We start with a 74-residue minibinder whose two helices lie against a DUF1492 domain-containing protein from Clostridium. Every structure and binding effect here is computed, not measured, and may be mistaken.

The target: MSRIGKEVKRLVEEDLENYPLWLINTELPGLGSATDWTKVYTKISSPGSYIEGIVVRDEEIKRKVEIITGVLMFLNPLQKQLVEEWYFRDMKCRDQILKELMISEGTFYRERNKALKKFIIALGY

The starting binder: MEELERALEEQREILKRIFREGEAEYERIKEAEGKEAGKRWFKRIVPEFYVLVSAYMEARHKVEFLRARLRRRQ

Computed backbone of the complex, before any changes:
Amino acid sequence: MSRIGKEVKRLVEEDLENYPLWLINTELPGLGSATDWTKVYTKISSPGSYIEGIVVRDEEIKRKVEIITGVLMFLNPLQKQLVEEWYFRDMKCRDQILKELMISEGTFYRERNKALKKFIIALGY
Amino acid sequence: MEELERALEEQREILKRIFREGEAEYERIKEAEGKEAGKRWFKRIVPEFYVLVSAYMEARHKVEFLRARLRRRQ
């Protein structure tokens, strides 16, 4: 309950970072289907290395979209906004988030961790 | 109810047009500046598309909730 394993955290965070693209493709099928946007949207994890794109099958993507969408609906407003600002935005800025939400650094990490735990359970990690 | 459902479908059609225009812009950038430039552009715009799609999904959820309540009042 209190700690999230490093590998599990990496997996759920990658799913959350991909979710906006996955949602768009799921809700607007047939638009640009000639282009595999999941292969265009590649996360780079470290300098000098290439993240091998994880090939996620269409059915697994659809399942994850449904799960993440559902968890977002259960998050309280603070947790939902933290996930949206930290994981769905291209440029992360913790200090700006702290200022706009009027929360402490401790609250930021605590509430983000609570949200991650809900995603981990729902996704089956 | 019919007015809400019609407005929802109109919003979906607007989203389809916006996303189609985005794909065309991606293809233009890819052709002019290369695949990596297209990827960088697309990564920048995805959050904006998400905001629009998310708003549509919230509206759709509200309509579905209202429809379900009306059926239960029989």

On the binder's first helix, Phe19 meets target Ile24, Leu28 and Leu31. On its second, Tyr50 sits among target Tyr19, Pro20, Leu23 and Phe88, while Arg60 forms a salt bridge with target Glu27. Each trial makes swaps in the best design so far, our baseline, and is compared with it.

## Trial 1

We combine Lys39Asn, Tyr50Gln and Val51Pro on the second helix. Lys39 touches target Val40, Tyr50 hydrogen-bonds to target Glu84 from its hydrophobic patch, and Val51 has no steady partner. According to the prediction, these swaps make the binder worse at holding the target. No reliable pose emerges. Losing the ring or putting proline in a helix could each be responsible.

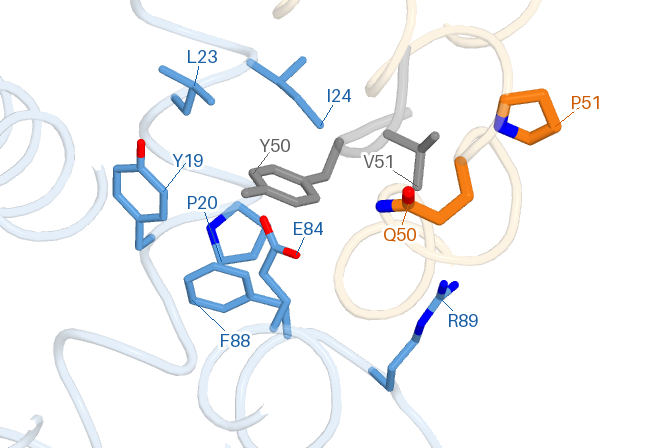
Tyr50Gln and Val51Pro are laid onto the earlier pose near target Tyr19, Glu84 and Phe88, with old side chains gray, new ones orange and target residues blue. The close-ups each come from a single predicted structure, whose polar contacts are dashed; the discussion ignores those that don't recur across predictions.

## Trial 2

On the first helix we try Phe19Asn and Tyr26Glu. Phe19 covers target Ile24, Leu28 and Leu31, and Tyr26 leans on target Trp37. Modelled binding drops, and the binder's placement becomes uncertain. Polar side chains probably suit these greasy surfaces poorly, though we cannot separate the two swaps.

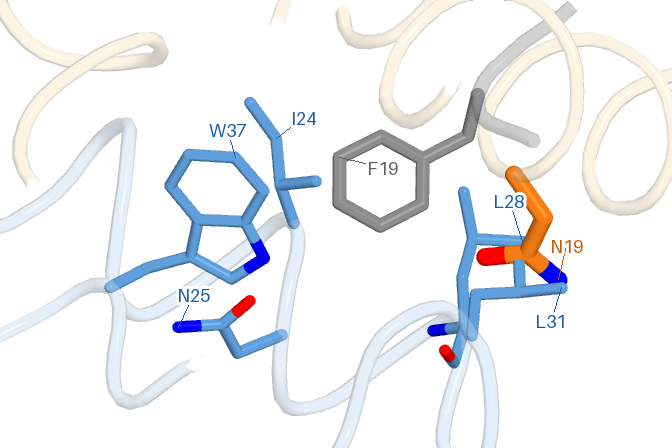
Phe19Asn is laid onto the earlier pose near target Ile24, Leu28 and Leu31.

## Trial 3

Lys43Leu replaces a second-helix residue resting against target Tyr41. Predicted affinity is essentially unaltered. The leucine touches target Ile44 instead, perhaps trading one nonpolar contact for a comparable one. We keep the lysine.

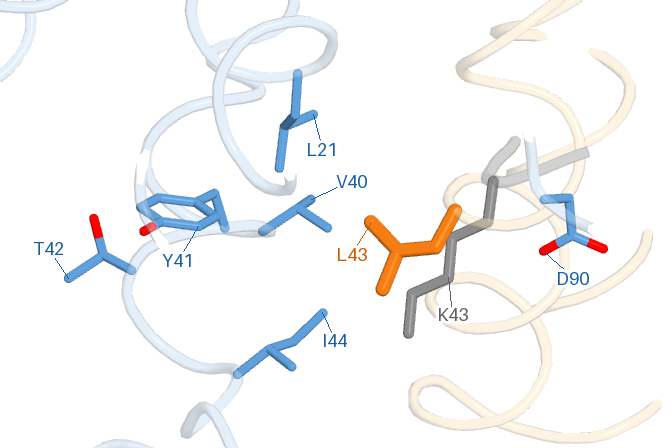
Lys43Leu is shown with target Tyr41 and Ile44.

## Trial 4

Next come Glu23Ile and Met57Ala, one on each helix. Glu23 touches target Leu31 and hydrogen-bonds to the backbone of target Gly32; Met57 lies against target Leu23 and Glu27. Binding-wise, the variant is predicted to be impaired. It has no dependable pose. Alanine may leave a gap where methionine reached across, but neither swap is isolated.

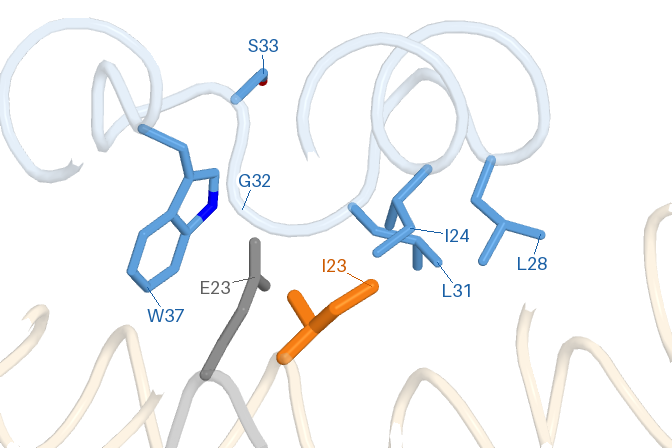
Glu23Ile is laid onto the earlier pose near target Leu31, Gly32 and Trp37.

## Trial 5

Now consider Arg44Asp and Pro47Gly, on the second helix. Arg44 grazes target Asp90, and Pro47 rests against target Arg89. With these swaps, the computed interaction is greatly reinforced.

Asp44 forms a salt bridge with target Arg89 and hydrogen-bonds to the backbone of target Asp90 and Met91. Gly47 only brushes the target, while binder Lys16 and Arg20 gain hydrogen bonds to the backbone of target Pro29 and Leu31. An acid plausibly suits Arg89 better than another arginine does, and removing proline may relax the helix. The pair shares the credit and enters the baseline.

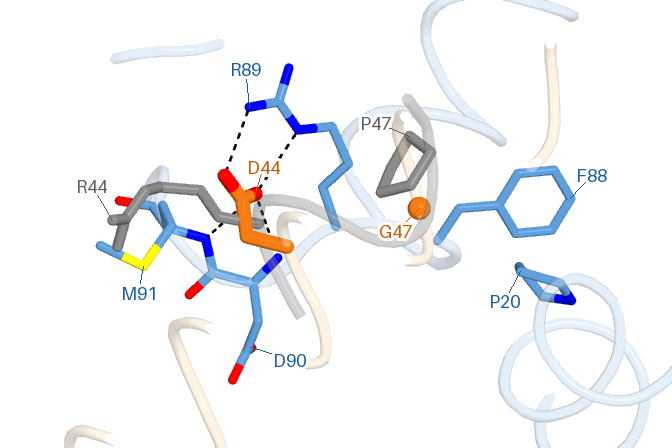
Arg44Asp and Pro47Gly appear near target Arg89, Asp90 and Met91, with the old binder laid onto the new pose.

## Trial 6

Met57Phe changes a residue that now lies between target Glu27 and Thr69. The predicted verdict is strongly destabilizing for binding. We get no trustworthy pose, but a rigid ring may fit this site less well than a flexible chain.

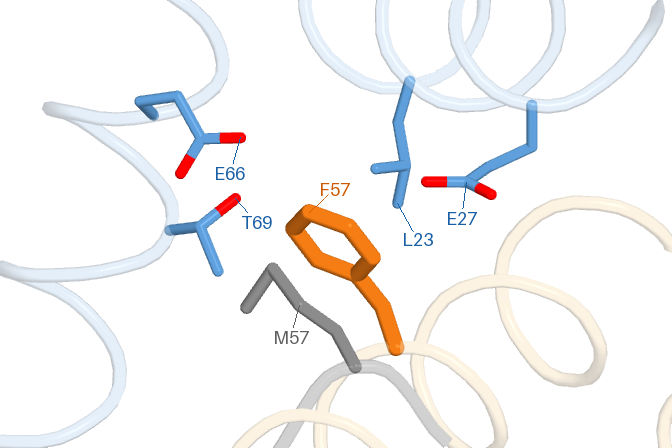
Met57Phe is shown with target Glu27 and Thr69.

## Trial 7

Glu23Gln removes the charge from a residue that now hydrogen-bonds to target Ser33 and Trp37 and lies against that tryptophan. According to the prediction, the binder becomes far worse at holding the target. Glutamine still touches Trp37 but loses those bonds, and binder Arg20, Arg40 and Asp44 lose bonds to the target's backbone. Perhaps it remains costly to bury a polar group that no longer finds partners.

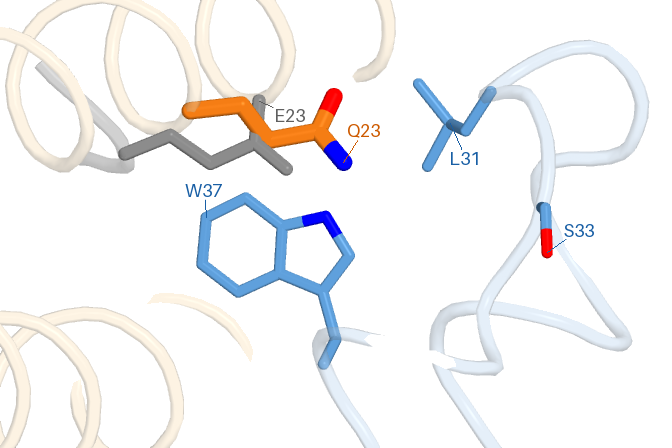
Glu23Gln is shown with target Ser33 and Trp37.

## Trial 8

We try Arg12Lys, Phe19Tyr and Phe49Tyr together. Arg12 touches target Leu28, Phe19 meets target Ile24, Leu31 and Trp37, and Phe49 covers target Ile24 and Leu28. Modelled binding drops sharply, leaving the pose unresolved. The added hydroxyls may be unwelcome on this hydrophobic surface, although the lysine could also contribute.

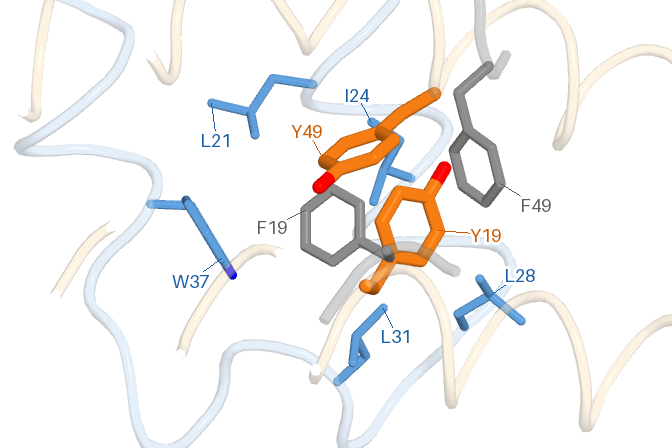
Phe19Tyr and Phe49Tyr are shown with target Ile24, Leu28, Leu31 and Trp37.

## Trial 9

Arg20His alters a first-helix residue that hydrogen-bonds to the backbone of target Gly30 and Leu31. Predicted affinity is compromised. Histidine only skims Leu31, probably lacking the reach for those bonds, and binder Asp44 loses its salt bridge to target Arg89.

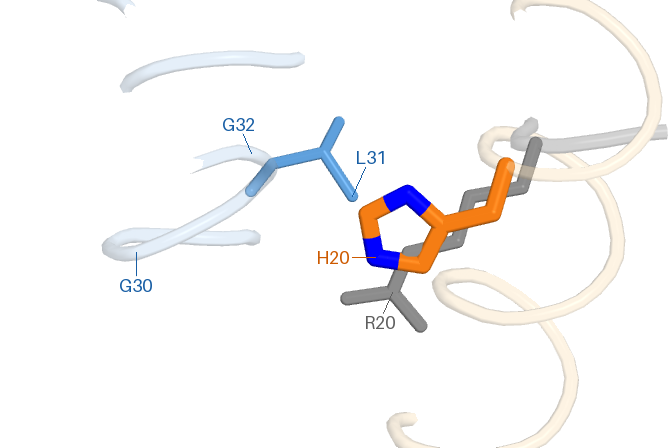
Arg20His is shown with target Gly30 and Leu31.

## Trial 10

Tyr50Met replaces the ring that sits among target Tyr19, Pro20, Leu23 and Phe88 and hydrogen-bonds to target Glu84. In the model, binding is severely impaired. No convincing pose remains. Methionine is hydrophobic too, so the site probably wants the flat ring, the hydroxyl, or both.

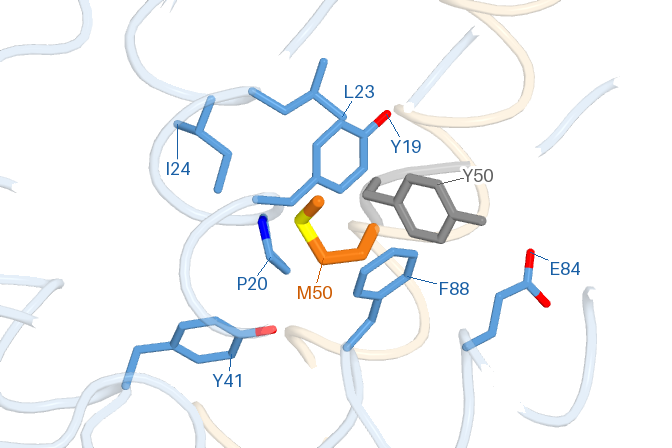
Tyr50Met is shown with target Tyr19, Leu23, Glu84 and Phe88.

## Trial 11

Glu58Ile is on the second helix. The glutamate began paired with target Lys80 but has no steady partner in this baseline. With the swap, the predicted interaction is reinforced. Isoleucine settles against target Thr69 and Met73, and binder His61 picks up target Glu66. An idle charge has become useful nonpolar contact, which likely explains the gain. We carry Ile58 forward.

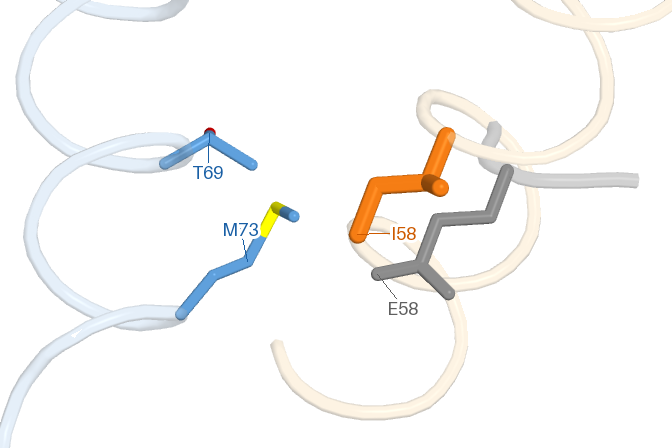
Glu58Ile is shown with target Thr69 and Met73.

## Trial 12

With Ile58 next door, we return to Met57Phe. The methionine touches target Glu27, Glu66 and Thr69. The computed verdict is destabilizing for binding. The ring keeps those neighbors and adds target Leu23, but binder Arg20 loses its bonds to the target's backbone and binder Val53 leaves target Leu28. Making room for the ring may disturb the fit elsewhere.

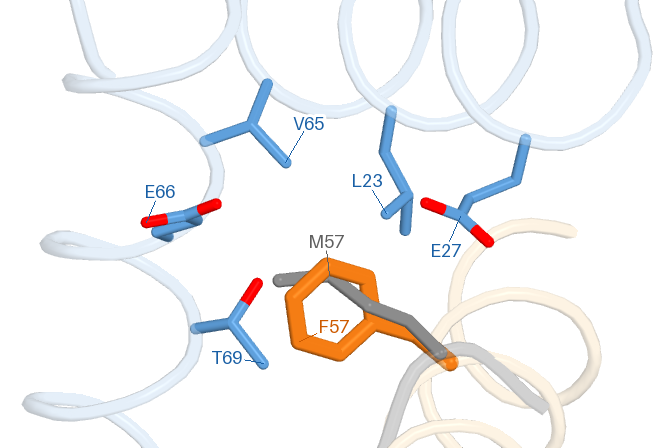
Met57Phe is shown with target Leu23, Glu27, Glu66 and Thr69.

## Trial 13

Here we pair Glu48Ala with Tyr50Arg. Glu48 forms a salt bridge with target Arg89, while Tyr50 occupies its hydrophobic patch, now including target Leu72, and bonds to target Glu84. The prediction is a binder far worse at holding the target, with no settled position. Removing a salt bridge and putting a charge among hydrophobic residues could both hurt.

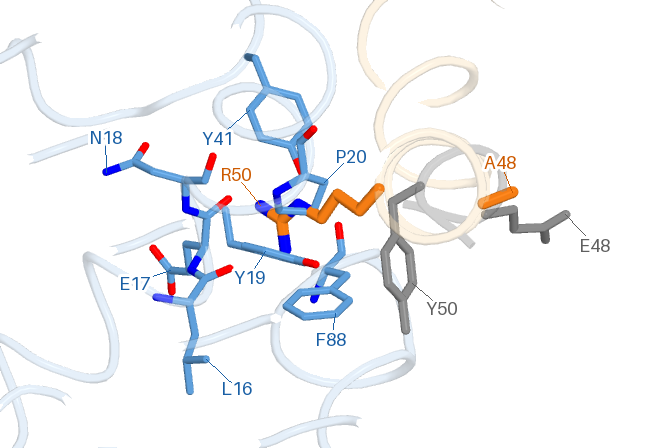
Tyr50Arg and Glu48Ala are laid onto the earlier pose near target Tyr19, Pro20 and Phe88.

## Trial 14

We try Glu23Ile, Ile45Phe and Ser54Ala. Glu23 hydrogen-bonds to target Ser33 and Trp37, Ile45 has no steady target contact, and Ser54 grazes target Tyr19, Leu23 and Thr69. Modelled binding rises.

Ile23 lies against target Trp37, Phe45 still has no regular partner, and Ala54 grazes the same residues. Binder Tyr26, Phe42 and Lys43 gain contact with target Val40, though Arg20 loses its backbone bonds. Unlike glutamine, isoleucine may repay the lost hydrogen bonds with hydrophobic contact, and alanine favors helices. We cannot divide the credit, especially as Glu23Ile also featured in the weaker variant with Met57Ala. All three swaps join the baseline.

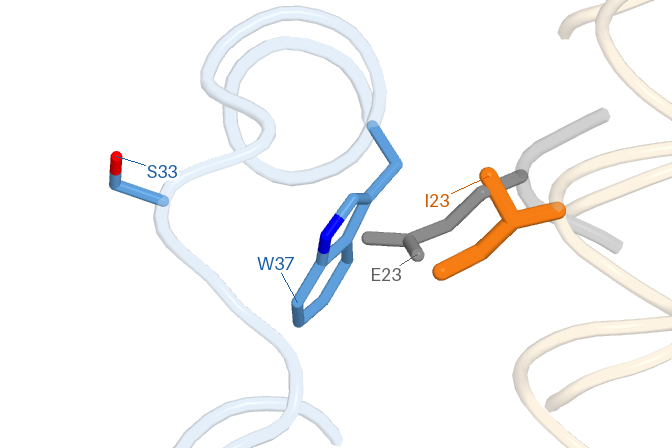
Glu23Ile is shown with target Ser33 and Trp37.

## Trial 15

We apply Met57Phe to this baseline, where methionine still touches target Glu27, Glu66 and Thr69. Predicted affinity is badly compromised. The binder adopts a different pose, with the ring against target Pro29, Glu66 and Thr69, again suggesting that it fits the original arrangement poorly.

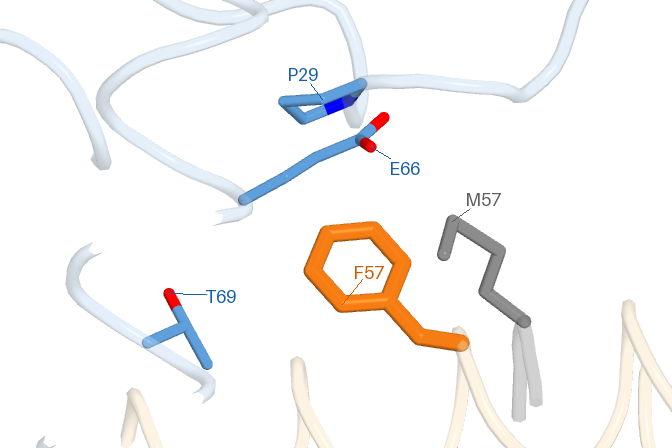
Met57Phe appears near target Pro29, Glu66 and Thr69, with the old binder laid onto the new pose.

## Trial 16

Lys39Arg and Val51Pro change residues that just brush target Val40 and Glu84, respectively. Binding-wise, the variant is predicted to be greatly impaired. Neither new residue holds a steady contact, the pose shifts, and binder Leu15 and Lys16 let go of target Leu28. Proline may distort the helix beside binder Tyr50, although the arginine is not ruled out.

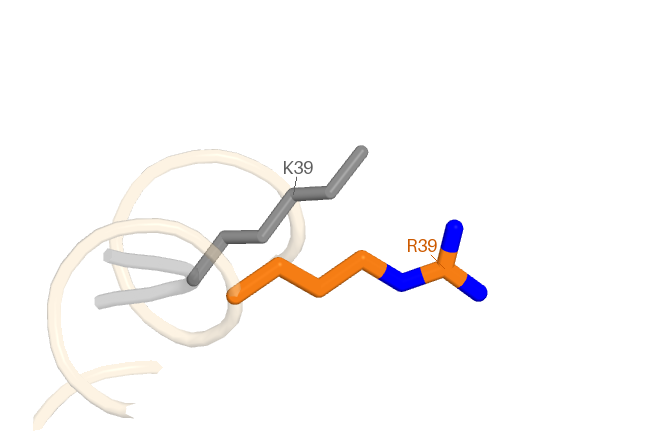
Lys39Arg is shown with the old binder laid onto the new pose and no target residue close enough to draw.

## Trial 17

Now we combine Lys39Arg, Tyr56Phe and Met57Phe. Lys39 grazes target Val40, Tyr56 grazes target Glu27, and Met57 touches target Glu27, Glu66 and Thr69. The computed interaction is severely undermined, and no reliable pose is found. Met57Phe is the natural suspect, given its showing alone, but the other swaps may contribute.

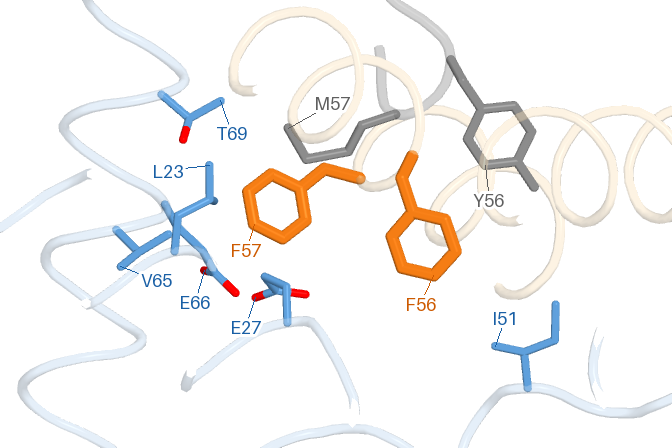
Met57Phe and Tyr56Phe are shown with target Glu27, Glu66 and Thr69.

## Trial 18

Leu4Ala on the first helix and Glu36Arg on the second replace residues with no steady target contact. The predicted verdict is about neutral for binding. Neither replacement engages the target, which probably explains the indifference. The baseline stays.

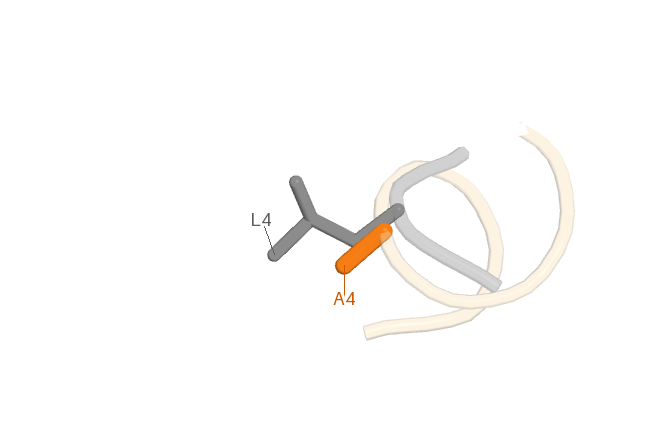
Leu4Ala is shown with no target residue close enough to draw.

## What this target wants

The best design comes from trial 14 and carries Glu23Ile, Arg44Asp, Ile45Phe, Pro47Gly, Ser54Ala and Glu58Ile. It is predicted to bind far better than the start, with a confidently modelled interface.

Its sequence: MEELERALEEQREILKRIFREGIAEYERIKEAEGKEAGKRWFKDFVGEFYVLVAAYMIARHKVEFLRARLRRRQ

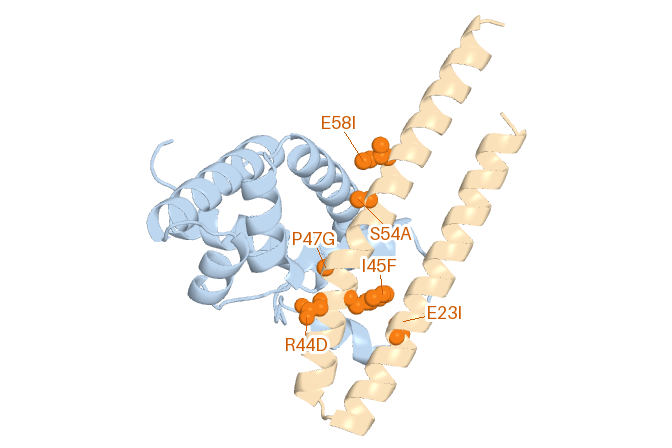
The final complex shows the target in pale blue, the binder in pale orange and side chains that differ from the start as orange spheres.

The predictions favor a hydrophobic center. Binder Tyr50 supplies a ring for target Tyr19, Leu23, Leu72 and Phe88, and a hydroxyl for target Glu84. Binder Phe19, Phe49 and Val53 cover the surface around target Ile24 and Leu28. Position 57 favors flexible methionine, and position 58 favors isoleucine against target Thr69 and Met73. Beside target Trp37, position 23 accommodates glutamate or, with accompanying swaps, isoleucine.

Around that center, the models favor arginine over histidine at binder position 20, and complementary charges: binder Glu48 with target Arg89, Lys30 with target Asp36, Lys43 with target Asp90, and Arg60 with target Glu27. Asp44 and Gly47 together bring the largest predicted gain, although Asp44's contacts do not persist in the final model.

The predictions argue against replacing binder Tyr50, against phenylalanine at 57 and against glutamine at 23. More tentatively, since those swaps came in groups, they also disfavor polar groups at binder positions 19 and 49, and proline at 51.